# Reading a minibinder interface, mutation by mutation

The binder covers a patch of β-strands and flanking loops on a CAAX amino protease family protein from Streptococcus. This surface offers an exposed strand edge, an aromatic ring beside nonpolar side chains, and scattered charges.

Target sequence: MSDAFADVAKMKKIKEDIKNHEGQLVELTLENGRKRERNRIGRLTEVYQSLFIVEFTDDSNVPGAINNTTVESYTYSDILTEKTLIRYLDAAEQAELENK

Starting minibinder, 94 residues: EEEKKIYELELSHRLRDKNGKILKDAGPRKFRGDSEEDDARDIILYLSDVLEGGDGVFEIEISVKGKISEKTFRKIRRALPSISPESEIRILLQ

Folding the sequences together gives this model.
């Protein structure tokens, strides 16, 4: 059981970190990571008071096909409880992935 | 090997002004809570955030897709008028 005062401080930092990375690439990992759910890289497109939105685009191997895009919500509580782990890509990593 | 239930819902919404102009049109976003109650809470929080400061919003159309009990869906529906009391709200479960 978490200390309530420590949780408030951690939640504030999580919200600040997410807001500061709005528009940037993040890597999300589900703590309950069965083989069917892996690390996913997406763009942190929307930041709200209680949750944030990440857009994932999977490349299609079919010539001419439009890439599949999935938009998903995550709560800051998911990050606090480590149900979802988040890593913020730095500028070099982001530039490298966007040039592929 | 432990089975974990997944409560996946997709939410779409459209906001219009009194003239019918679309102010916001958000395509499906997924909510994957540990329970129907978590999904309902998160959807209500999301809508509250999206509608906050929405000057000129007159009509709110919400579409929820996925497996959700009628009891939980009514919780979402009952919360909406307090979020935007002056707007006409339609919510559809698909």
């Amino acid at each position: 059981m978490s200390d309530a005062f420590a949780d408030v401080a951690k939640m504030k930092k999580i919200k600040e970190d997410i807001k500061n990375h709005e528009g940037q690439l993040v890597e999300l990992t589900l703590e309950n990571g069965r083989k069917r759910e892996r690390n996913r890289i997406g763009r942190l497109t929307e930041v709200y008071q209680s949750l944030f939105i990440v857009e994932f685009t999977d490349d299609s191997n079919v010539p001419g096909a439009i890439n599949n895009t999935t938009v998903e919500s995550y709560t800051y509580s998911d990050i606090l409880t480590e149900k979802t782990l988040i890593r913020y890509l730095d500028a070099a990593e982001q530039a490298e992935l966007e040039n592929k | 090997e432990e089975e974990k239930k997944i409560y996946e819902l997709e939410l779409s919404h459209r906001l219009r002004d009194k003239n019918g102009k679309i102010l916001k049109d958000a395509g499906p976003r997924k909510f994957r809570g540990d329970s129907e109650e978590d999904d309902a809470r998160d959807i209500i929080l999301y809508l509250s955030d999206v509608l906050e400061g929405g000057d000129g919003v007159f009509e709110i159309e919400i579409s929820v897709k996925g497996k959700i009990s009628e009891k939980t869906f009514r919780k979402i529906r009952r919360a909406l008028p307090s979020i935007s009391p002056e707007s006409e709200i339609r919510i559809l479960l698909q």

All effects on binding described here, like the structures themselves, are computed by a predictive model rather than measured at the bench. Each round mutates the parent sequence, meaning the best design so far. Residues belong to the binder unless marked as the target's.

## Round 1: S48I

Problem: What does S48I do in the first helix?

Solution: It is expected to hurt. S48 has no steady target contact, and the variant cannot be placed reliably, so contacts do not explain the result.

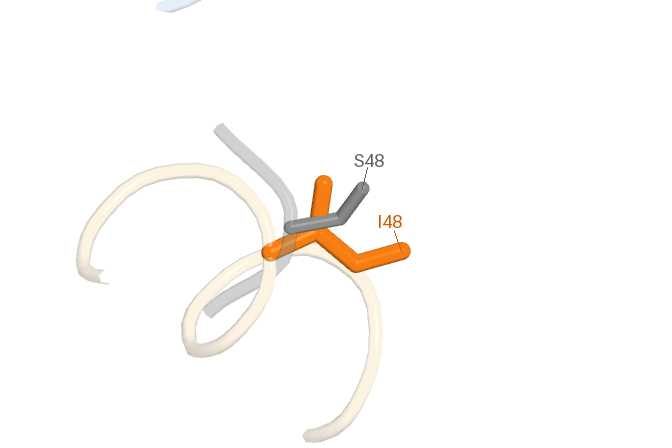
S48I overlaid on the parent's pose, with the old side chain gray, the new orange, and no target residues (otherwise blue) near enough to draw. The close-ups each come from a single predicted structure, whose polar contacts are dashed; a bond that most other predictions lack is treated as absent in the text.

## Round 2: R29E

Problem: How does the third strand take a charge reversal, R29E?

Solution: The calculation disfavors it. R29 forms a salt bridge with target E46 and rests against target V71. Glutamate probably turns attraction into repulsion, though its placement is uncertain.

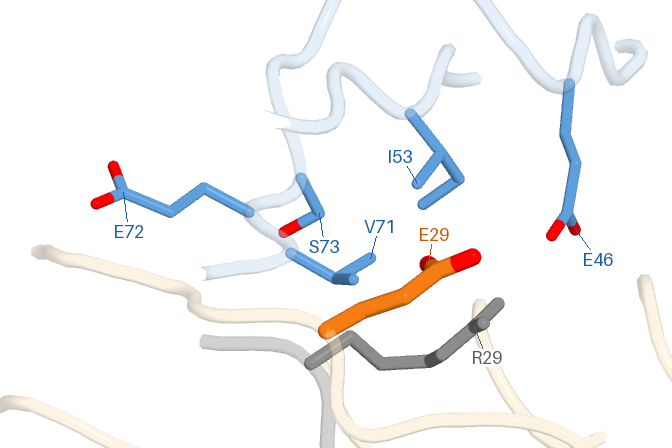
R29E on the parent's pose, near target E46 and V71.

## Round 3: R32A, D42Y, Y46V

Problem: What follows from combining R32A, D42Y and Y46V?

Solution: The trio is inferior by the score, with no dependable binding geometry. Strand residue R32 pairs with target E72, despite nearby target R40. On the helix, D42 grazes target L51 and T75, while Y46 lies against target Y48 and L51. Losing the salt bridge or the ring could matter, but neither is isolated.

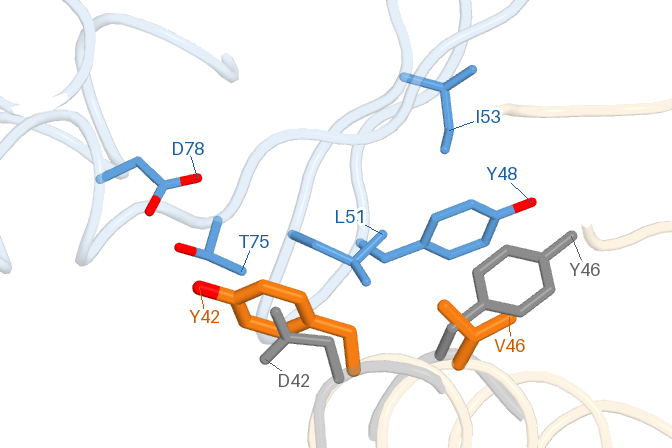
Y46V and D42Y on the parent's pose, near target Y48, L51 and T75.

## Round 4: D49N

Problem: Does exchanging acid for amide, D49N, matter?

Solution: It is disfavored by the calculation. Helix residue D49 sits against target Y48 and Q49 and hydrogen-bonds to the backbone of target Q49 and S50. The variant's position is unresolved; a carboxylate may suit that loop's backbone better than a neutral amide.

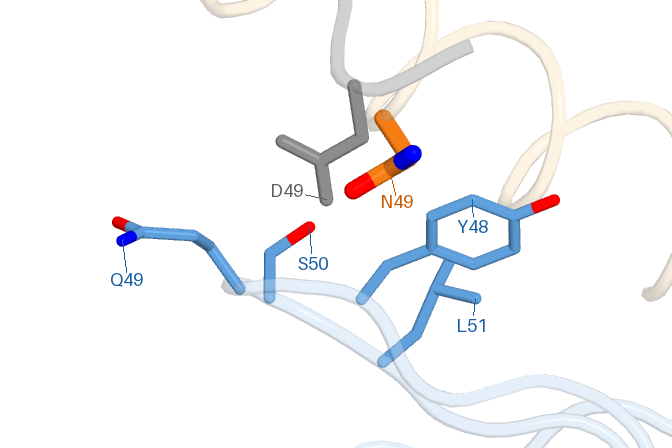
D49N beside target Y48, Q49 and S50.

## Round 5: E1D, D34Q, L45T

Problem: How do E1D, D34Q and L45T fare together?

Solution: They are expected to hurt, leaving the starting design as the parent sequence. Loop residues E1 and D34 form salt bridges with target R34 and K83, respectively, and helix residue L45 meets target S50. The mutations shorten one acid, neutralize another and trim nonpolar surface. With docking uncertain, any could be responsible.

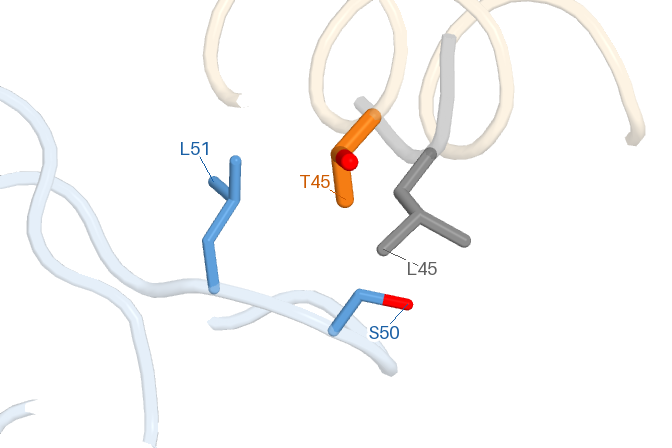
L45T beside target S50 and L51.

## Round 6: K4R

Problem: What about K4R in the N-terminal loop?

Solution: It is superior by the score and joins the parent sequence. K4 leans on target N32, whereas R4 only brushes target N32 and K83. Arginine offers more hydrogen-bond donors, but these light contacts do not explain the gain.

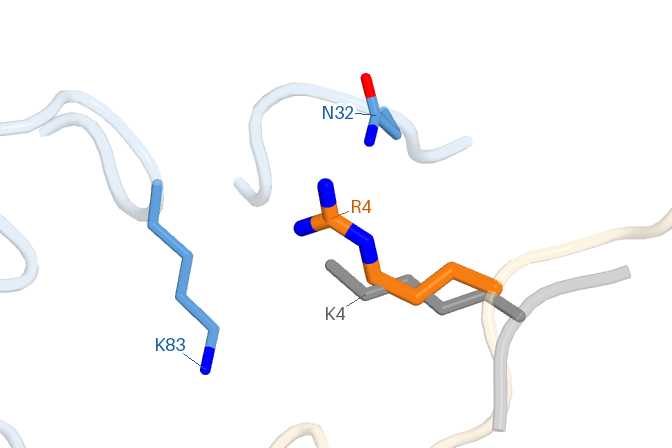
K4R beside target N32 and K83.

## Round 7: G53E

Problem: What happens when G53E adds an acid at the helix's end?

Solution: The variant is far inferior by the score. G53 makes no lasting contact, and the variant has no trustworthy placement. A charge may be unwelcome near the ring of target Y48.

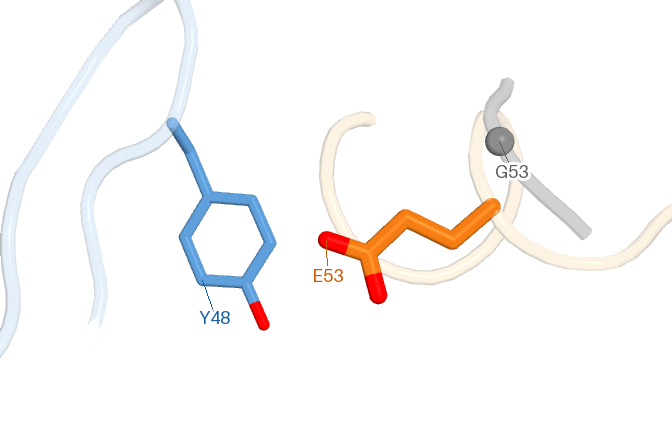
G53E on the parent's pose, near target Y48.

## Round 8: R4S, K30Y, V50W

Problem: Where do R4S, K30Y and V50W lead?

Solution: The calculation strongly disfavors them and settles on no clear complex. Besides R4's light contacts, they affect K30, whose backbone pairs with target V71 and S73, and helix residue V50, which touches target Y48. The new rings may crowd the interface, though individual effects are unknown.

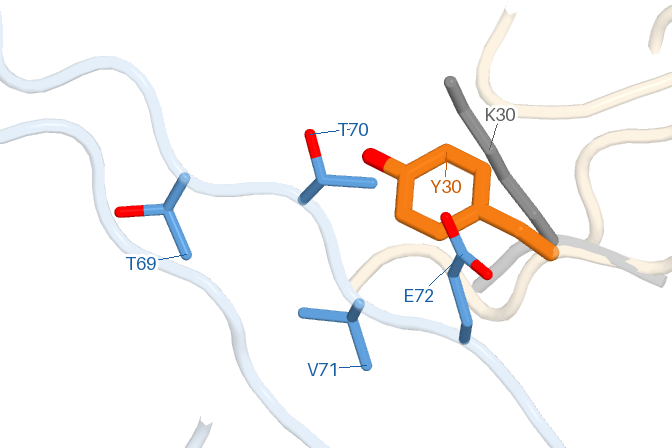
K30Y on the parent's pose, near target T70, V71 and E72.

## Round 9: D34P

Problem: How does a loop proline, D34P, perform?

Solution: It is expected to hurt greatly, and its bound arrangement is unclear. Proline cannot keep the salt bridge to target K83 and may also distort the loop. The variant carrying D34Q lacks this charge too.

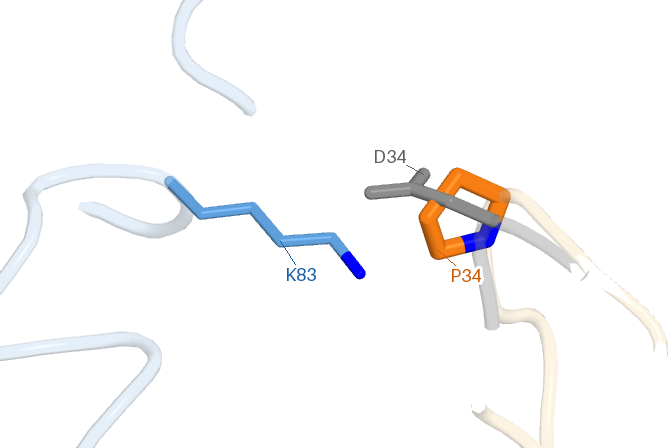
D34P on the parent's pose, near target K83.

## Round 10: G54I

Problem: What does G54I do just beyond the helix?

Solution: The calculation favors it, so it is carried forward. Neither residue touches the target steadily, and K24 loses its hydrogen bond to target Y48. The contacts offer no explanation; a stiffer loop is one possibility.

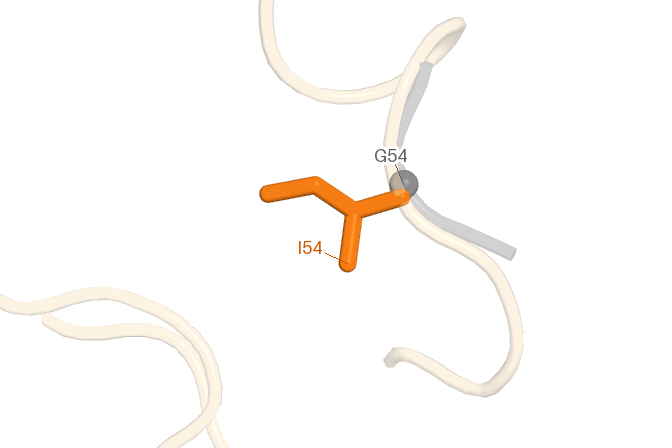
G54I, with no target residue near enough to draw.

## Round 11: E1W, K30F, D34Y

Problem: What comes of three aromatics, E1W, K30F and D34Y?

Solution: By the score they are far inferior, with no reliable docking. In the parent sequence, E1 touches target R34, K30 pairs with the target strand, and D34 bridges to target K83. Lost charges or added bulk could be responsible.

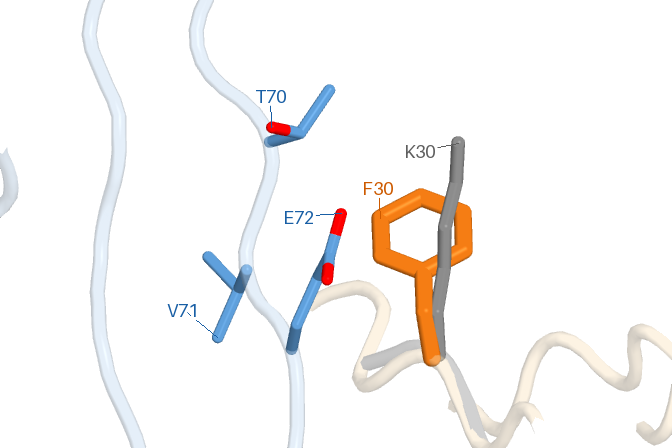
K30F on the parent's pose, near target T70, V71 and E72.

## Round 12: F31V

Problem: How does the third strand respond to F31V?

Solution: This mutation is heavily disfavored by the calculation. F31 presses against target S73, while V31 cannot be located with confidence. Valine generally suits strands, so the missing ring's packing is the likelier cause.

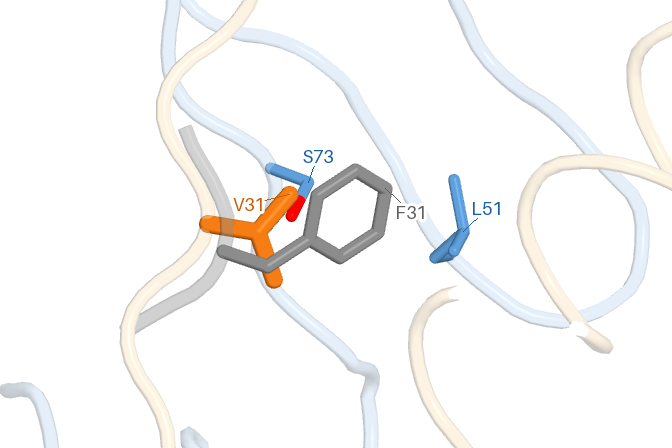
F31V on the parent's pose, near target L51 and S73.

## Round 13: D39A, D42N, G53L

Problem: What do D39A, D42N and G53L do along the helix?

Solution: They are expected to help, and all enter the parent sequence. Position 39 still lacks steady contact, position 42 still grazes target L51 and T75, and L53 now packs against target Y48. D49 regains a hydrogen bond to the backbone of target Q49, while Y46 loses contact with target I53. Leucine against a ring is a plausible benefit, but is not tested alone.

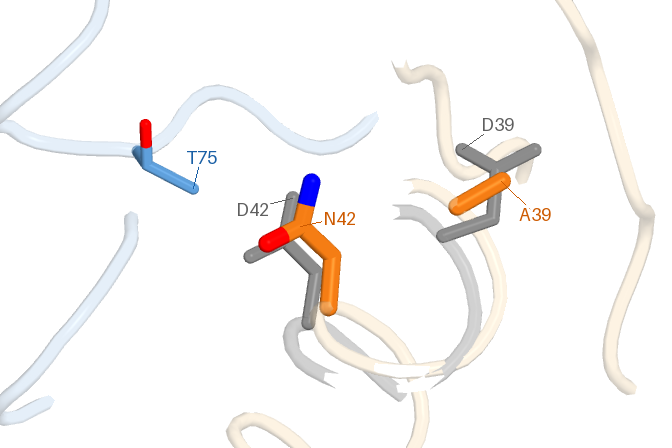
D42N and D39A, with target T75.

## Round 14: E1D

Problem: What does E1D do by itself?

Solution: It ties by the score and is not kept. The shorter acid loses E1's contact with target R34, suggesting that this contact contributes little.

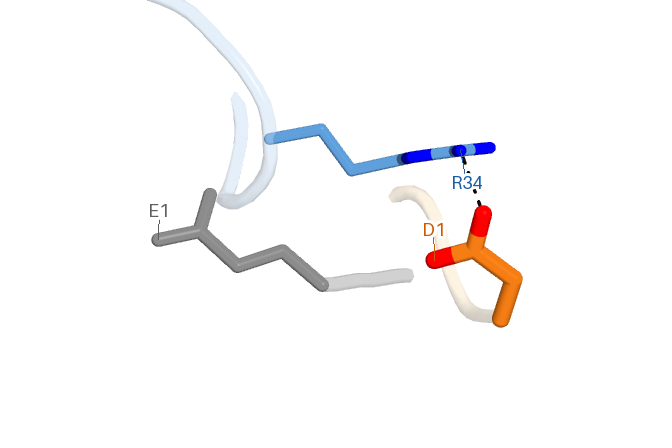
E1D near target R34, with the parent overlaid on the new pose.

## Round 15: E3A, D49E, V50L

Problem: How do E3A, D49E and V50L compare with the parent sequence?

Solution: The calculation is indifferent, so none is adopted. Position 3 trades faint contacts with target N32 and K35 for packing against target R34. E49 preserves the hydrogen bonds to target Q49 and S50, and L50 still meets target Y48. Conserved chemistry probably explains the tolerance.

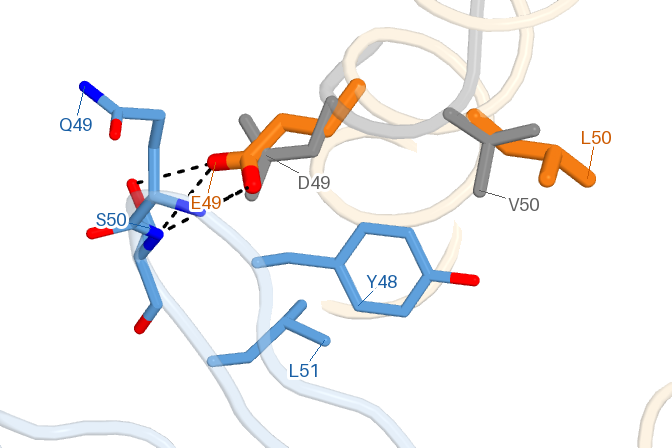
D49E and V50L beside target Y48, Q49 and S50.

## Round 16: E3L

Problem: And a nonpolar loop residue, E3L?

Solution: It is expected to make little difference and is set aside. L3 skims target N32 and G33 instead of target N32 and K35. R4 loses a hydrogen bond to the backbone of target E31 and its contact with target K83, at no apparent net cost.

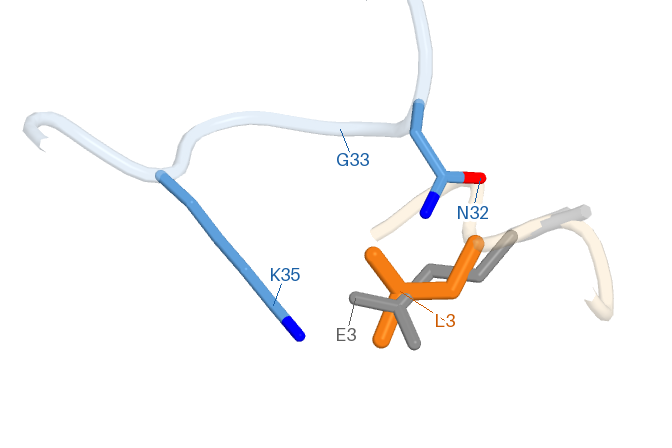
E3L beside target N32, G33 and K35.

## Round 17: K30R

Problem: What does K30R bring to the strand?

Solution: It is about level by the score, and the parent sequence stands. Backbone pairing persists, and arginine adds a salt bridge to target E72 and contact with target T70, while R4 leaves target K83. An extra salt bridge need not improve predicted binding.

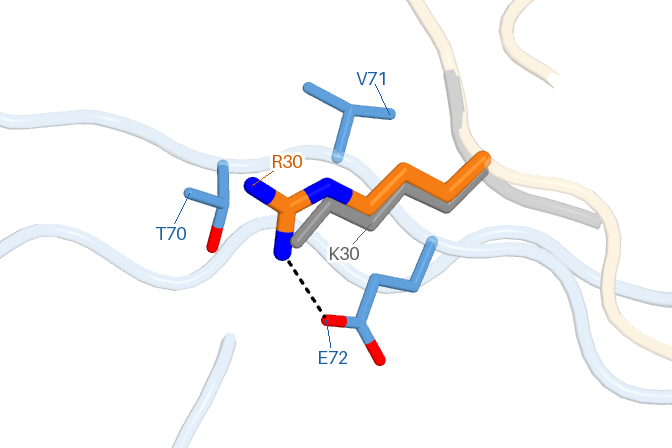
K30R beside target T70, V71 and E72.

## Round 18: K30M

Problem: What if K30M removes that charge?

Solution: The calculation has no clear preference, so lysine stays. Methionine keeps the backbone bonds to target V71 and S73 and the packing against target E72. Charge here appears dispensable.

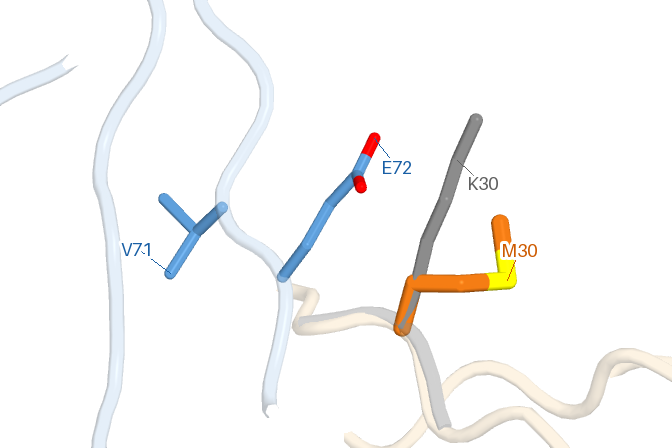
K30M beside target V71 and E72.

## Round 19: E3Y, L45I, D49K

Problem: What results from E3Y, L45I and D49K?

Solution: They are expected to hurt severely and are dropped. E3 has only glancing contacts, L45 meets target S50, and D49 hydrogen-bonds to target Q49 and S50. No convincing complex emerges for the variant. Given D49N, charge reversal is the leading suspect, although the other mutations may contribute.

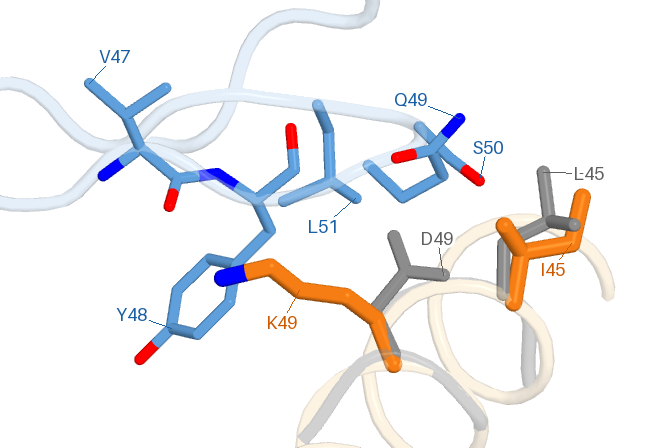
D49K and L45I on the parent's pose, near target Y48, Q49 and S50.

## The design with K4R, D39A, D42N, G53L and G54I

The overall best comes from round 13. It is far superior to the start by the score, and its interface is confidently predicted.

Final sequence: EEERKIYELELSHRLRDKNGKILKDAGPRKFRGDSEEDAARNIILYLSDVLELIDGVFEIEISVKGKISEKTFRKIRRALPSISPESEIRILLQ

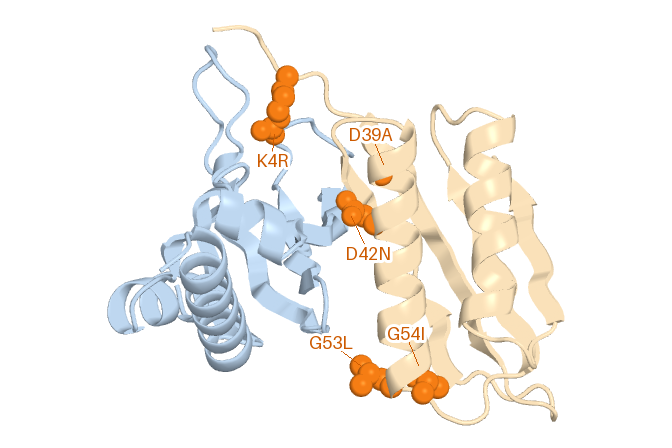
The final complex, with the target pale blue, the binder pale orange and side chains differing from the start as orange spheres.

## What this target wants

The predictions favor a binder strand paired with target V71 and S73, with arginine at 29 facing target E46 and phenylalanine at 31. Position 30 accepts long, flexible side chains, charged or not.

On the helix, they favor an acid at 49 for the backbone of target Q49 and S50. Target Y48 is covered by Y46 and aliphatic residues at 50 and 53, although support for those choices comes from combined mutations. In the loops, the preferences are aspartate at 34 facing target K83, arginine at 4 and isoleucine at 54.

The calculations argue against glutamate at 29 or 53, valine at 31, proline at 34, isoleucine at 48 and losing the acid at 49. Aromatics at 30 also deserve caution, though they appear only alongside other mutations.